Designing a minibinder against a Clostridium DUF2383 domain-containing protein

Target sequence: MNYTLSDLIQKLIDIEKDFFNIYVMLEEIFKNNSLAIYAVIKVIKRREKKHIEYYEKLKSSLTDESDESIEFYLYDRISKLLSEFKHNIKLPEIKNTQGLIKYTVEFKRDNIGLLVDVQGRLLEKIDDVNNNIYKILSQVIKDEEKQEKMFEKLLISK

Starting binder: DDDDDDDELDQLALELLQALDDDDDDDERRRRRRGSSESERQELIERFVKYVKRMRPYLEKRLSSNDDDDVDPPTAAFFEILRALEALLERRRR

In silico complex, binder last:
Amino acid sequence: MNYTLSDLIQKLIDIEKDFFNIYVMLEEIFKNNSLAIYAVIKVIKRREKKHIEYYEKLKSSLTDESDESIEFYLYDRISKLLSEFKHNIKLPEIKNTQGLIKYTVEFKRDNIGLLVDVQGRLLEKIDDVNNNIYKILSQVIKDEEKQEKMFEKLLISK
Amino acid sequence: DDDDDDDELDQLALELLQALDDDDDDDERRRRRRGSSESERQELIERFVKYVKRMRPYLEKRLSSNDDDDVDPPTAAFFEILRALEALLERRRR
Repeated sequence: MNYTLSDLIQKLIDIEKDFFNIYVMLEEIFKNNSLAIYAVIKVIKRREKKHIEYYEKLKSSLTDESDESIEFYLYDRISKLLSEFKHNIKLPEIKNTQGLIKYTVEFKRDNIGLLVDVQGRLLEKIDDVNNNIYKILSQVIKDEEKQEKMFEKLLISK
Repeated sequence: DDDDDDDELDQLALELLQALDDDDDDDERRRRRRGSSESERQELIERFVKYVKRMRPYLEKRLSSNDDDDVDPPTAAFFEILRALEALLERRRR
């Protein structure tokens, strides 16, 4: 009937799964070529799987009370934003490990921007920062920032 | 806490793999920078030693277990680094 925080988190999970699938495809492309690129792909792929599991745990932790409803019109606008972001996830051309890490950093930066935009839109209708939707999105944003910073340290030139 | 240790190990693994990938692109221009190449080699060795020291508890845990169903993430990354290093050394012998 109404959309909830659980539905929103599932949309975020689907985006992360599409990103994960990029590394599944890259793993197949590089399995017999460059061992350094292949090893980096496997590390990143494993981390993205763990990241998806974190989101799934956040979703599964919601109770009937904490799984707050989102107004239909607002959810519809957010869902369209998420679908456009998901549509733009493309298989990159990778020549070395630096290019792979740069792609990963760029995706995480774009994802953080998306999450902040989504949180901002929700806050316009919810004027209480103690709201569970705001708190959950803040946790997701903080986790993405932590991961983006880890990969950013690996870049030589920015 | 274990997640923070995994992040540090993954960061070290990625740093080593990136350094190994840069070294694999060696050409005649890098031969002209002998002093820089020496500093880069020492840094790589130090990073490798740091990585091995951090991996030791995970390897000891693995060796004390008879269950082979799942390889924990830090152990899997360690083996991929070893494979990349072996391939680099094999290329340099040619």

Every structure and binding outcome here was computed rather than measured.

1. The starting binder was the first reference, meaning the best design so far, and received E15D, R83L and A84Q. Its E15 had grazed target L154, while R83 had grazed target L35 and A84 had rested against it. Predicted binding weakened, and the edits were dropped. The variant could not be placed reliably on the target, so no contacts explained the loss or singled out an edit.

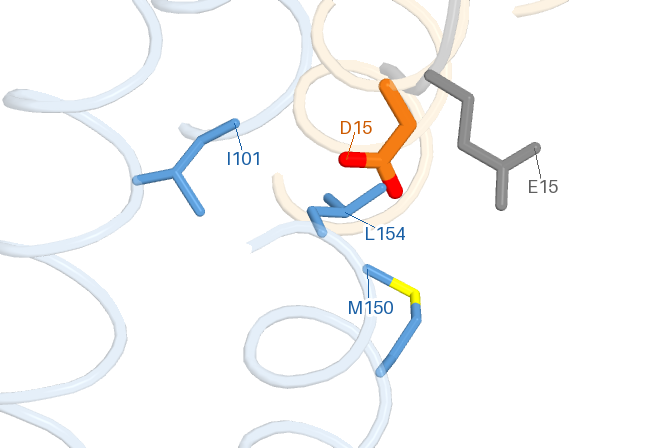
E15D, overlaid on the earlier pose near target I101, M150 and L154, with the old side chain gray, the new one orange and target residues blue. Throughout, dashed lines are the polar contacts of just the one model drawn; the text follows the consensus of the predictions, so the two can differ.

2. This design combined L14F, Q18G and D21S on the binder's first helix. L14 had nestled among target V40, V43, F151 and L154. Q18 had met target I101 and hydrogen-bonded to the L154 backbone, while D21 had touched target A36 and hydrogen-bonded to T97. The variant was predicted to engage the target less strongly than the reference and was discarded. Its position was uncertain. Phenylalanine may have crowded the patch, or the smaller residues may have given up useful contacts.

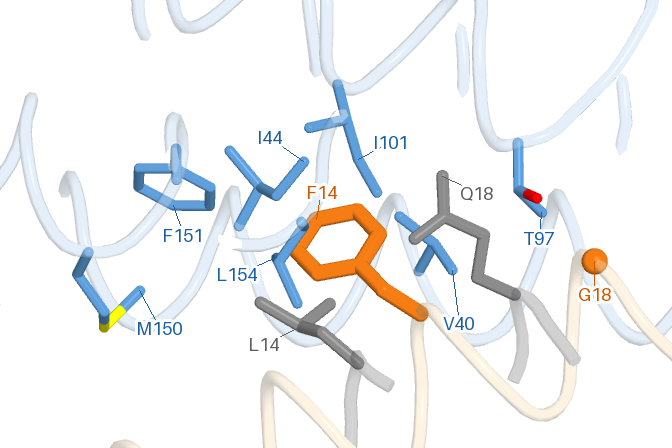
L14F and Q18G, overlaid on the earlier pose near target V40, I101, F151 and L154.

3. Q18M alone replaced the glutamine that had touched target I101 and the L154 backbone. With it installed, the design was predicted to be a superior binder and became the reference. M18 lost the hydrogen bond but lay against target Q98, I101 and L154. A long, flexible, nonpolar side chain probably suited this largely hydrophobic surface better than an amide did.

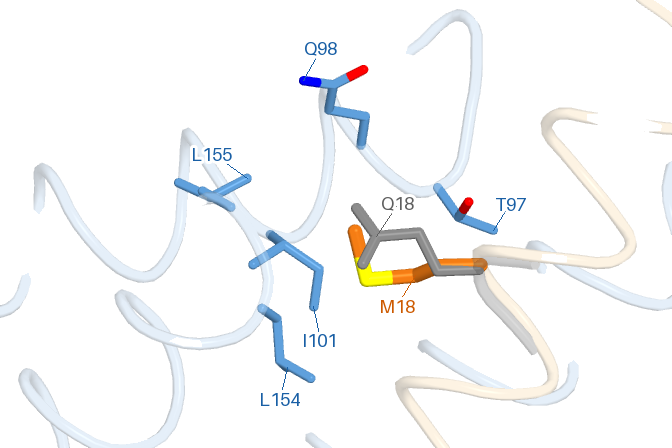
Q18M with target T97, Q98, I101, L154 and L155.

4. L14A shortened the binder leucine that sat among target V40, V43, F151 and L154, and R30G removed a loop side chain that had brushed target K158. The interface was predicted to bind far worse, and neither edit was kept. No dependable binding arrangement emerged. Stripping nonpolar bulk from position 14 seemed the likelier cause, although R30G was not tested separately.

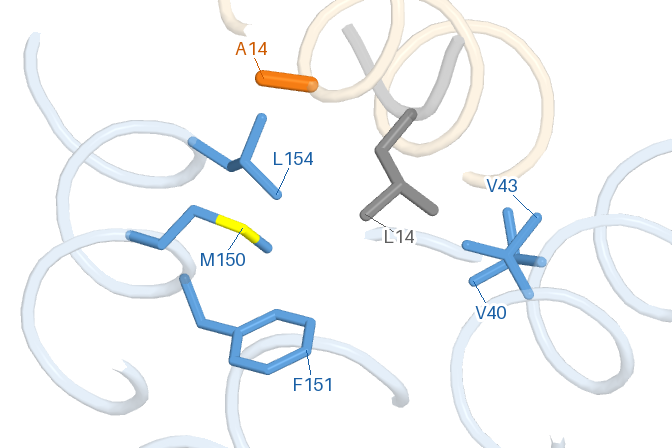
L14A, overlaid on the earlier pose near target V40, V43, M150, F151 and L154.

5. D7A and P74S came together. Binder D7, in the first helix, had formed salt bridges with target R47 and K146, while P74, in the third, had made no lasting contact. Predicted binding improved, and this design became the reference. A7 only skimmed target R47 and M150, but S74 lay against target R46 and hydrogen-bonded to it. Binder D6 also gained a salt bridge to R46, and both D6 and F78 now pressed against it. The closer fit around R46 may have outweighed the lost bridges, though neither edit could be credited alone.

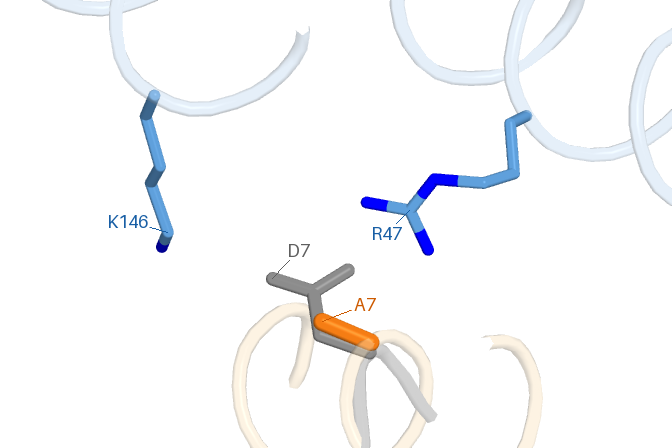
D7A with target R47 and K146.

6. F78M changed the third-helix phenylalanine that now leaned on target R46. The variant was predicted to engage the target more strongly and took over as the reference. M78 touched the same arginine, so the contacts did not explain the gain. A slimmer, more flexible side chain may have fitted along R46 more easily than a rigid ring.

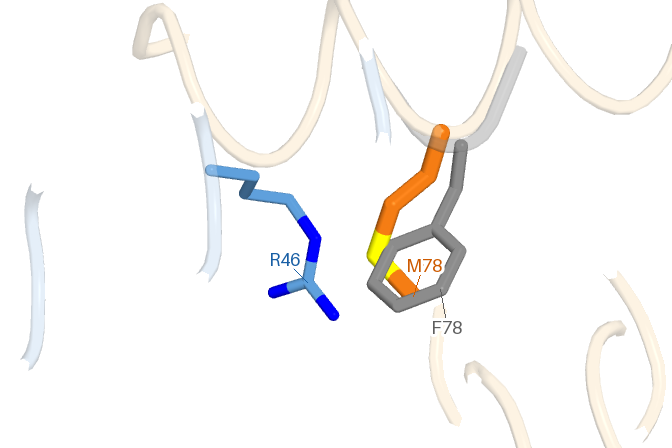
F78M with target R46.

7. L14E put a carboxylate where the binder's leucine had met target V40, V43, F151 and L154. With this edit, the design was predicted to be a far inferior binder, and L14 stayed. The variant had no trustworthy placement on the target. Burying a charge among nonpolar groups costs it its surrounding water, which probably made glutamate a poor match. As a lone edit, this showed directly how much the prediction depended on position 14.

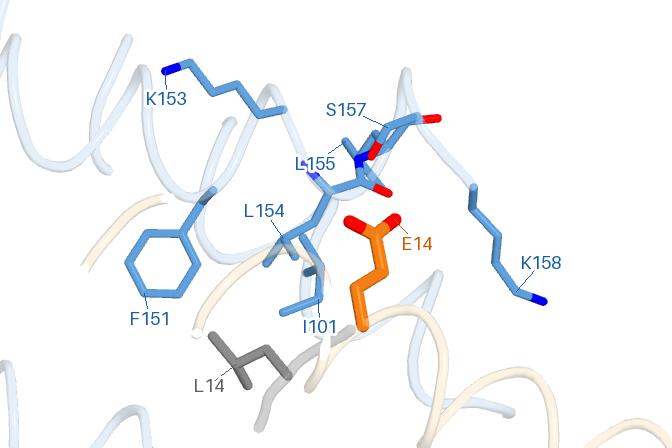
L14E, overlaid on the earlier pose near target F151, K153, L154 and L155.

8. E15V and M18N altered neighbouring sites on the first helix. In the reference, E15 had rested on target L154, and M18 on target Q98, I101 and L154. The interface was predicted to bind far worse, and both edits were dropped. How the variant would sit remained unclear. Short, polar asparagine probably could not replace methionine's nonpolar reach. Both new residues also favor helices less than the old ones, so either could have contributed.

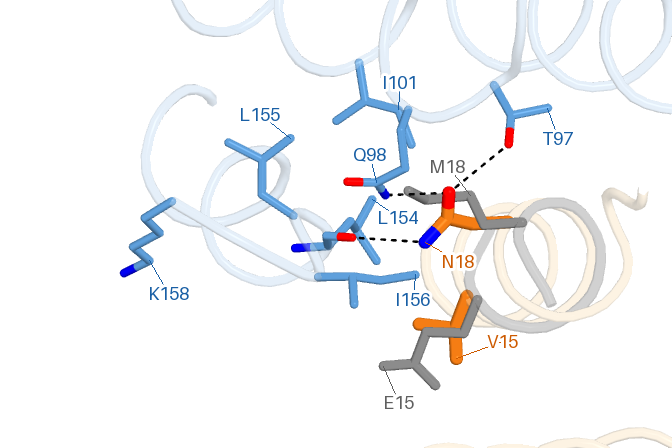
M18N and E15V with target Q98, I101, L154 and L155.

9. This design carried D3E, D25R and A84L. Binder D3 had formed a salt bridge with target K50, D25 had lacked a steady partner, and A84 had touched target L35. Predicted binding improved, and all three edits entered the reference. E3 bridged both target R47 and K50, R25 lay against target N96, and L84 spread over target Y38, A39 and K42. Binder D6 added a bridge to R47, and M18 reached target T97. On the other hand, binder S74 stopped packing against R46, and binder R62 came near the like-charged K50. Longer side chains probably covered more of the target, but their separate contributions were unknown.

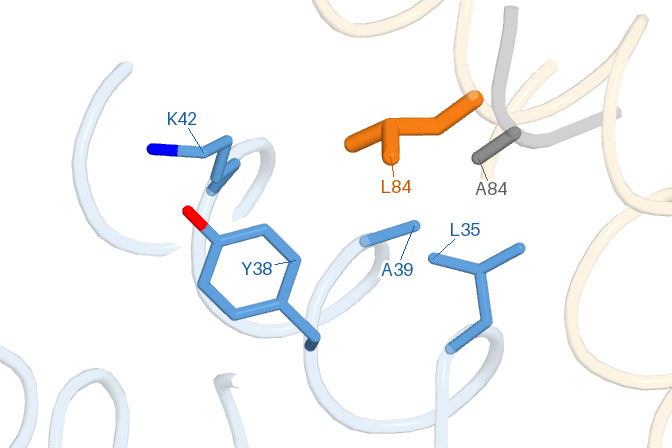
A84L with target L35, Y38, A39 and K42.

10. E40R and E43R reversed the charges of two second-helix binder residues that had no stable contact with the target. The variant was predicted to engage the target about as strongly as the reference, which was retained. Neither arginine found a partner, and binder M18 lost touch with target T97. These positions were probably too remote for their charge to matter much.

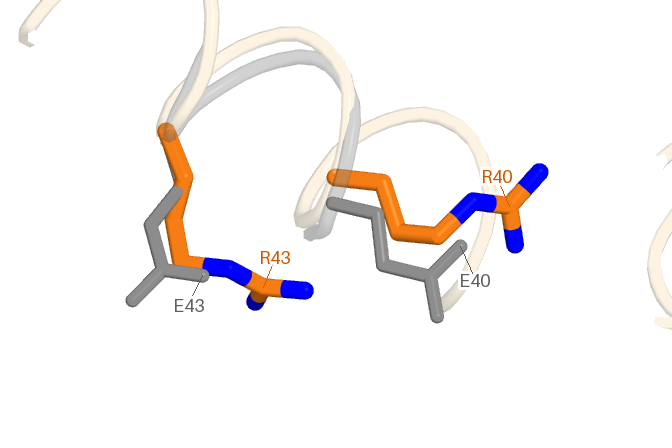
E40R and E43R, with no target residue close enough to be drawn.

11. D4E and D21Q each lengthened a first-helix side chain. Binder D4 had paired with target K146, while D21 had touched target A36 and T97 and hydrogen-bonded to T97, including its backbone. With these edits, the design was predicted to be a roughly equivalent binder, and the reference stood. E4 lost the salt bridge, Q21 preserved the aspartate's contacts, and binder D10 gained packing against target R46. Position 21 therefore seemed able to do its job through hydrogen bonding, without a charge.

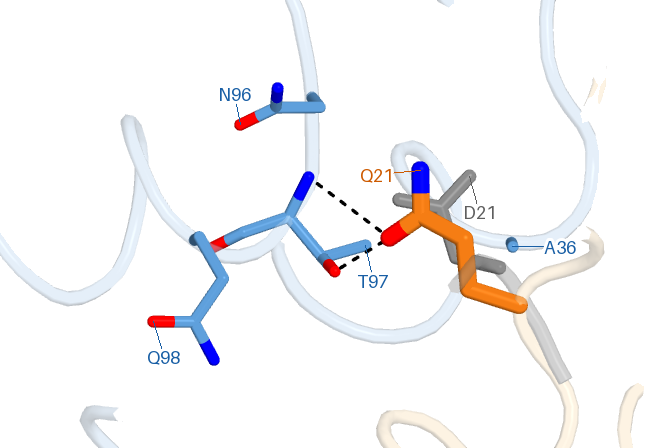
D21Q with target A36, N96, T97 and Q98.

12. M78F and I81S changed the third helix, where M78 had leaned on target R46 and I81 on target K42 and V43. The interface was predicted to bind far worse, and the pair was discarded. F78 still met R46, but S81 only grazed target A39, K42 and V43. Elsewhere, binder D6 came to rest on R46 but lost its bridge to R47, S74 lost its hydrogen bond to R46, and L88 left target A36. Losing isoleucine's bulk may have loosened the whole helix, although M78F also undid an earlier gain.

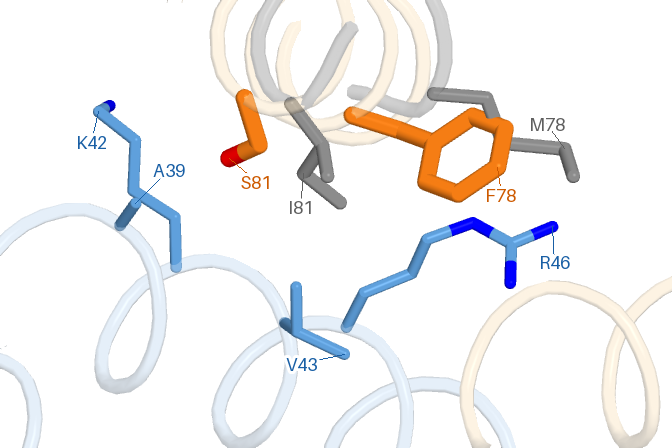
I81S and M78F with target A39, K42, V43 and R46.

13. A7V enlarged the binder alanine that had skimmed target R47 and M150. Predicted binding was essentially unchanged, so A7 stayed. Valine touched the same residues just as lightly, while binder D4 lost its bridge to target K146 and M18 its contact with target T97. The extra methyl groups apparently found little to pack against.

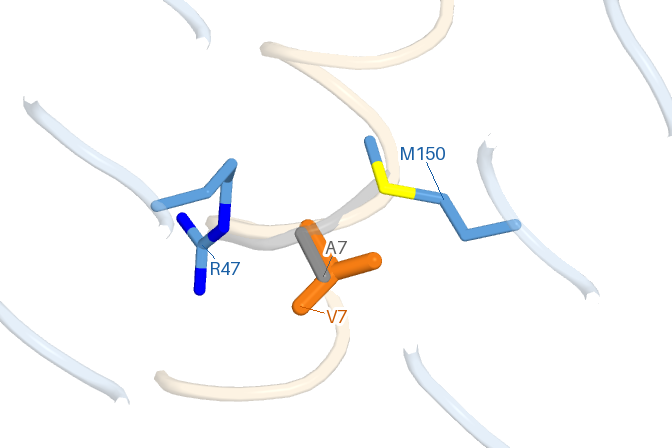
A7V with target R47 and M150.

14. M78L exchanged the binder methionine lying against target R46 for leucine. The variant was predicted to engage the target about as strongly as the reference, and M78 was kept. L78 held the R46 contact, and binder R62 no longer sat near target K50. Together with design 6, this suggested that the site preferred a nonaromatic hydrophobic side chain but did not require sulfur.

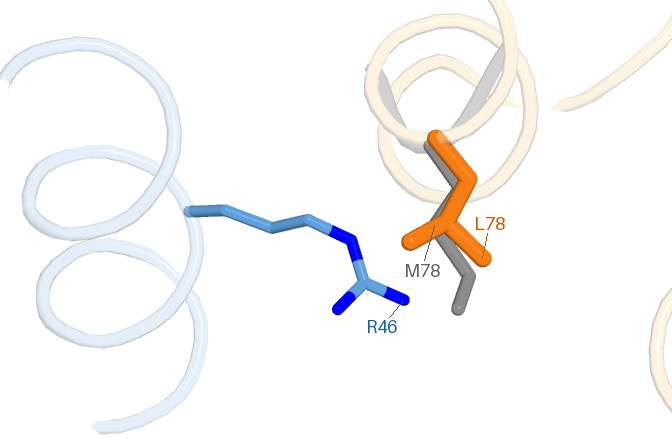
M78L with target R46.

15. E40R, D70R and P73S changed binder residues in the second helix, a loop and the third helix, none of which steadily touched the target in the reference. With these edits, the design was predicted to be a roughly equivalent binder and was not adopted. The arginines found no partners, S73 hydrogen-bonded to target K49, and binder M18 lost target T97. A hydrogen bond at the edge of the interface may have added little because water competes for the same groups.

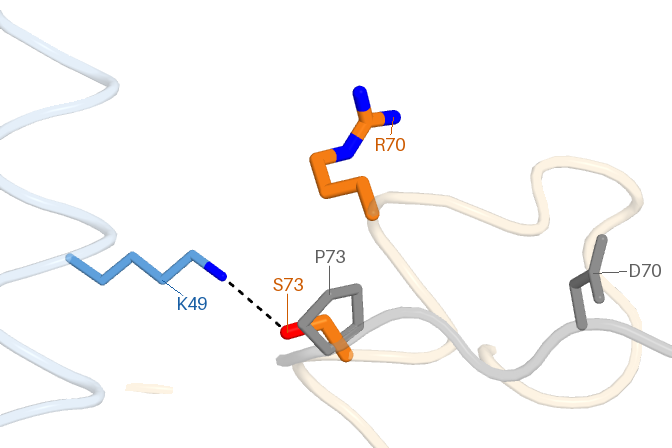
P73S and D70R with target K49.

The best was design 9, which carried D3E, D7A, Q18M, D25R, P74S, F78M and A84L. It was predicted to bind far better than the starting binder, with a confidently modelled interface.

Final binder: DDEDDDAELDQLALELLMALDDDDRDDERRRRRRGSSESERQELIERFVKYVKRMRPYLEKRLSSNDDDDVDPSTAAMFEILRLLEALLERRRR

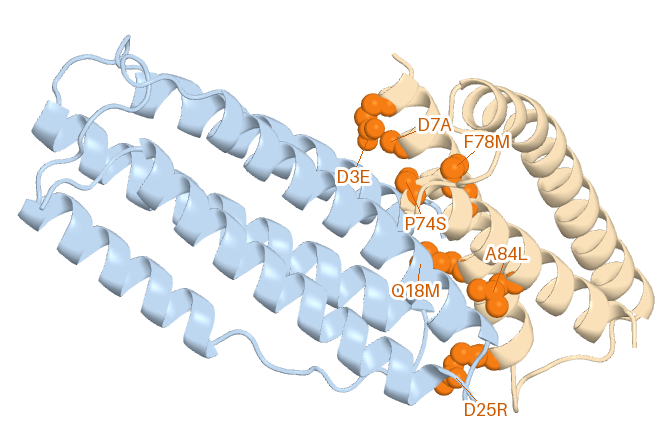
The final complex, with the target pale blue, the binder pale orange and the side chains that differ from the start as orange spheres.

The predictions favored nonpolar packing from the binder's first and third helices. The best-supported choices were leucine at 14, against target V40, V43, F151 and L154, methionine at 18, against target I101 and L154, and methionine or leucine at 78, against target R46. Binder I81 and L84 extended the packing over target Y38, A39, K42 and V43, though they were tested only alongside other edits.

Around this core, the favored design set acidic residues at 3, 4, 6 and 10 against target R46, R47, K50 and K146. It had a small nonpolar residue at 7, a serine at 74 hydrogen-bonding to R46, and a hydrogen-bonding partner for target T97 at 21, where aspartate or glutamine served. The predictions argued against a negative charge at 14 and phenylalanine at 78. Less directly, they disfavored shrinking 14, 18 or 81, or making 14 aromatic. Adding arginines away from the interface brought no predicted benefit.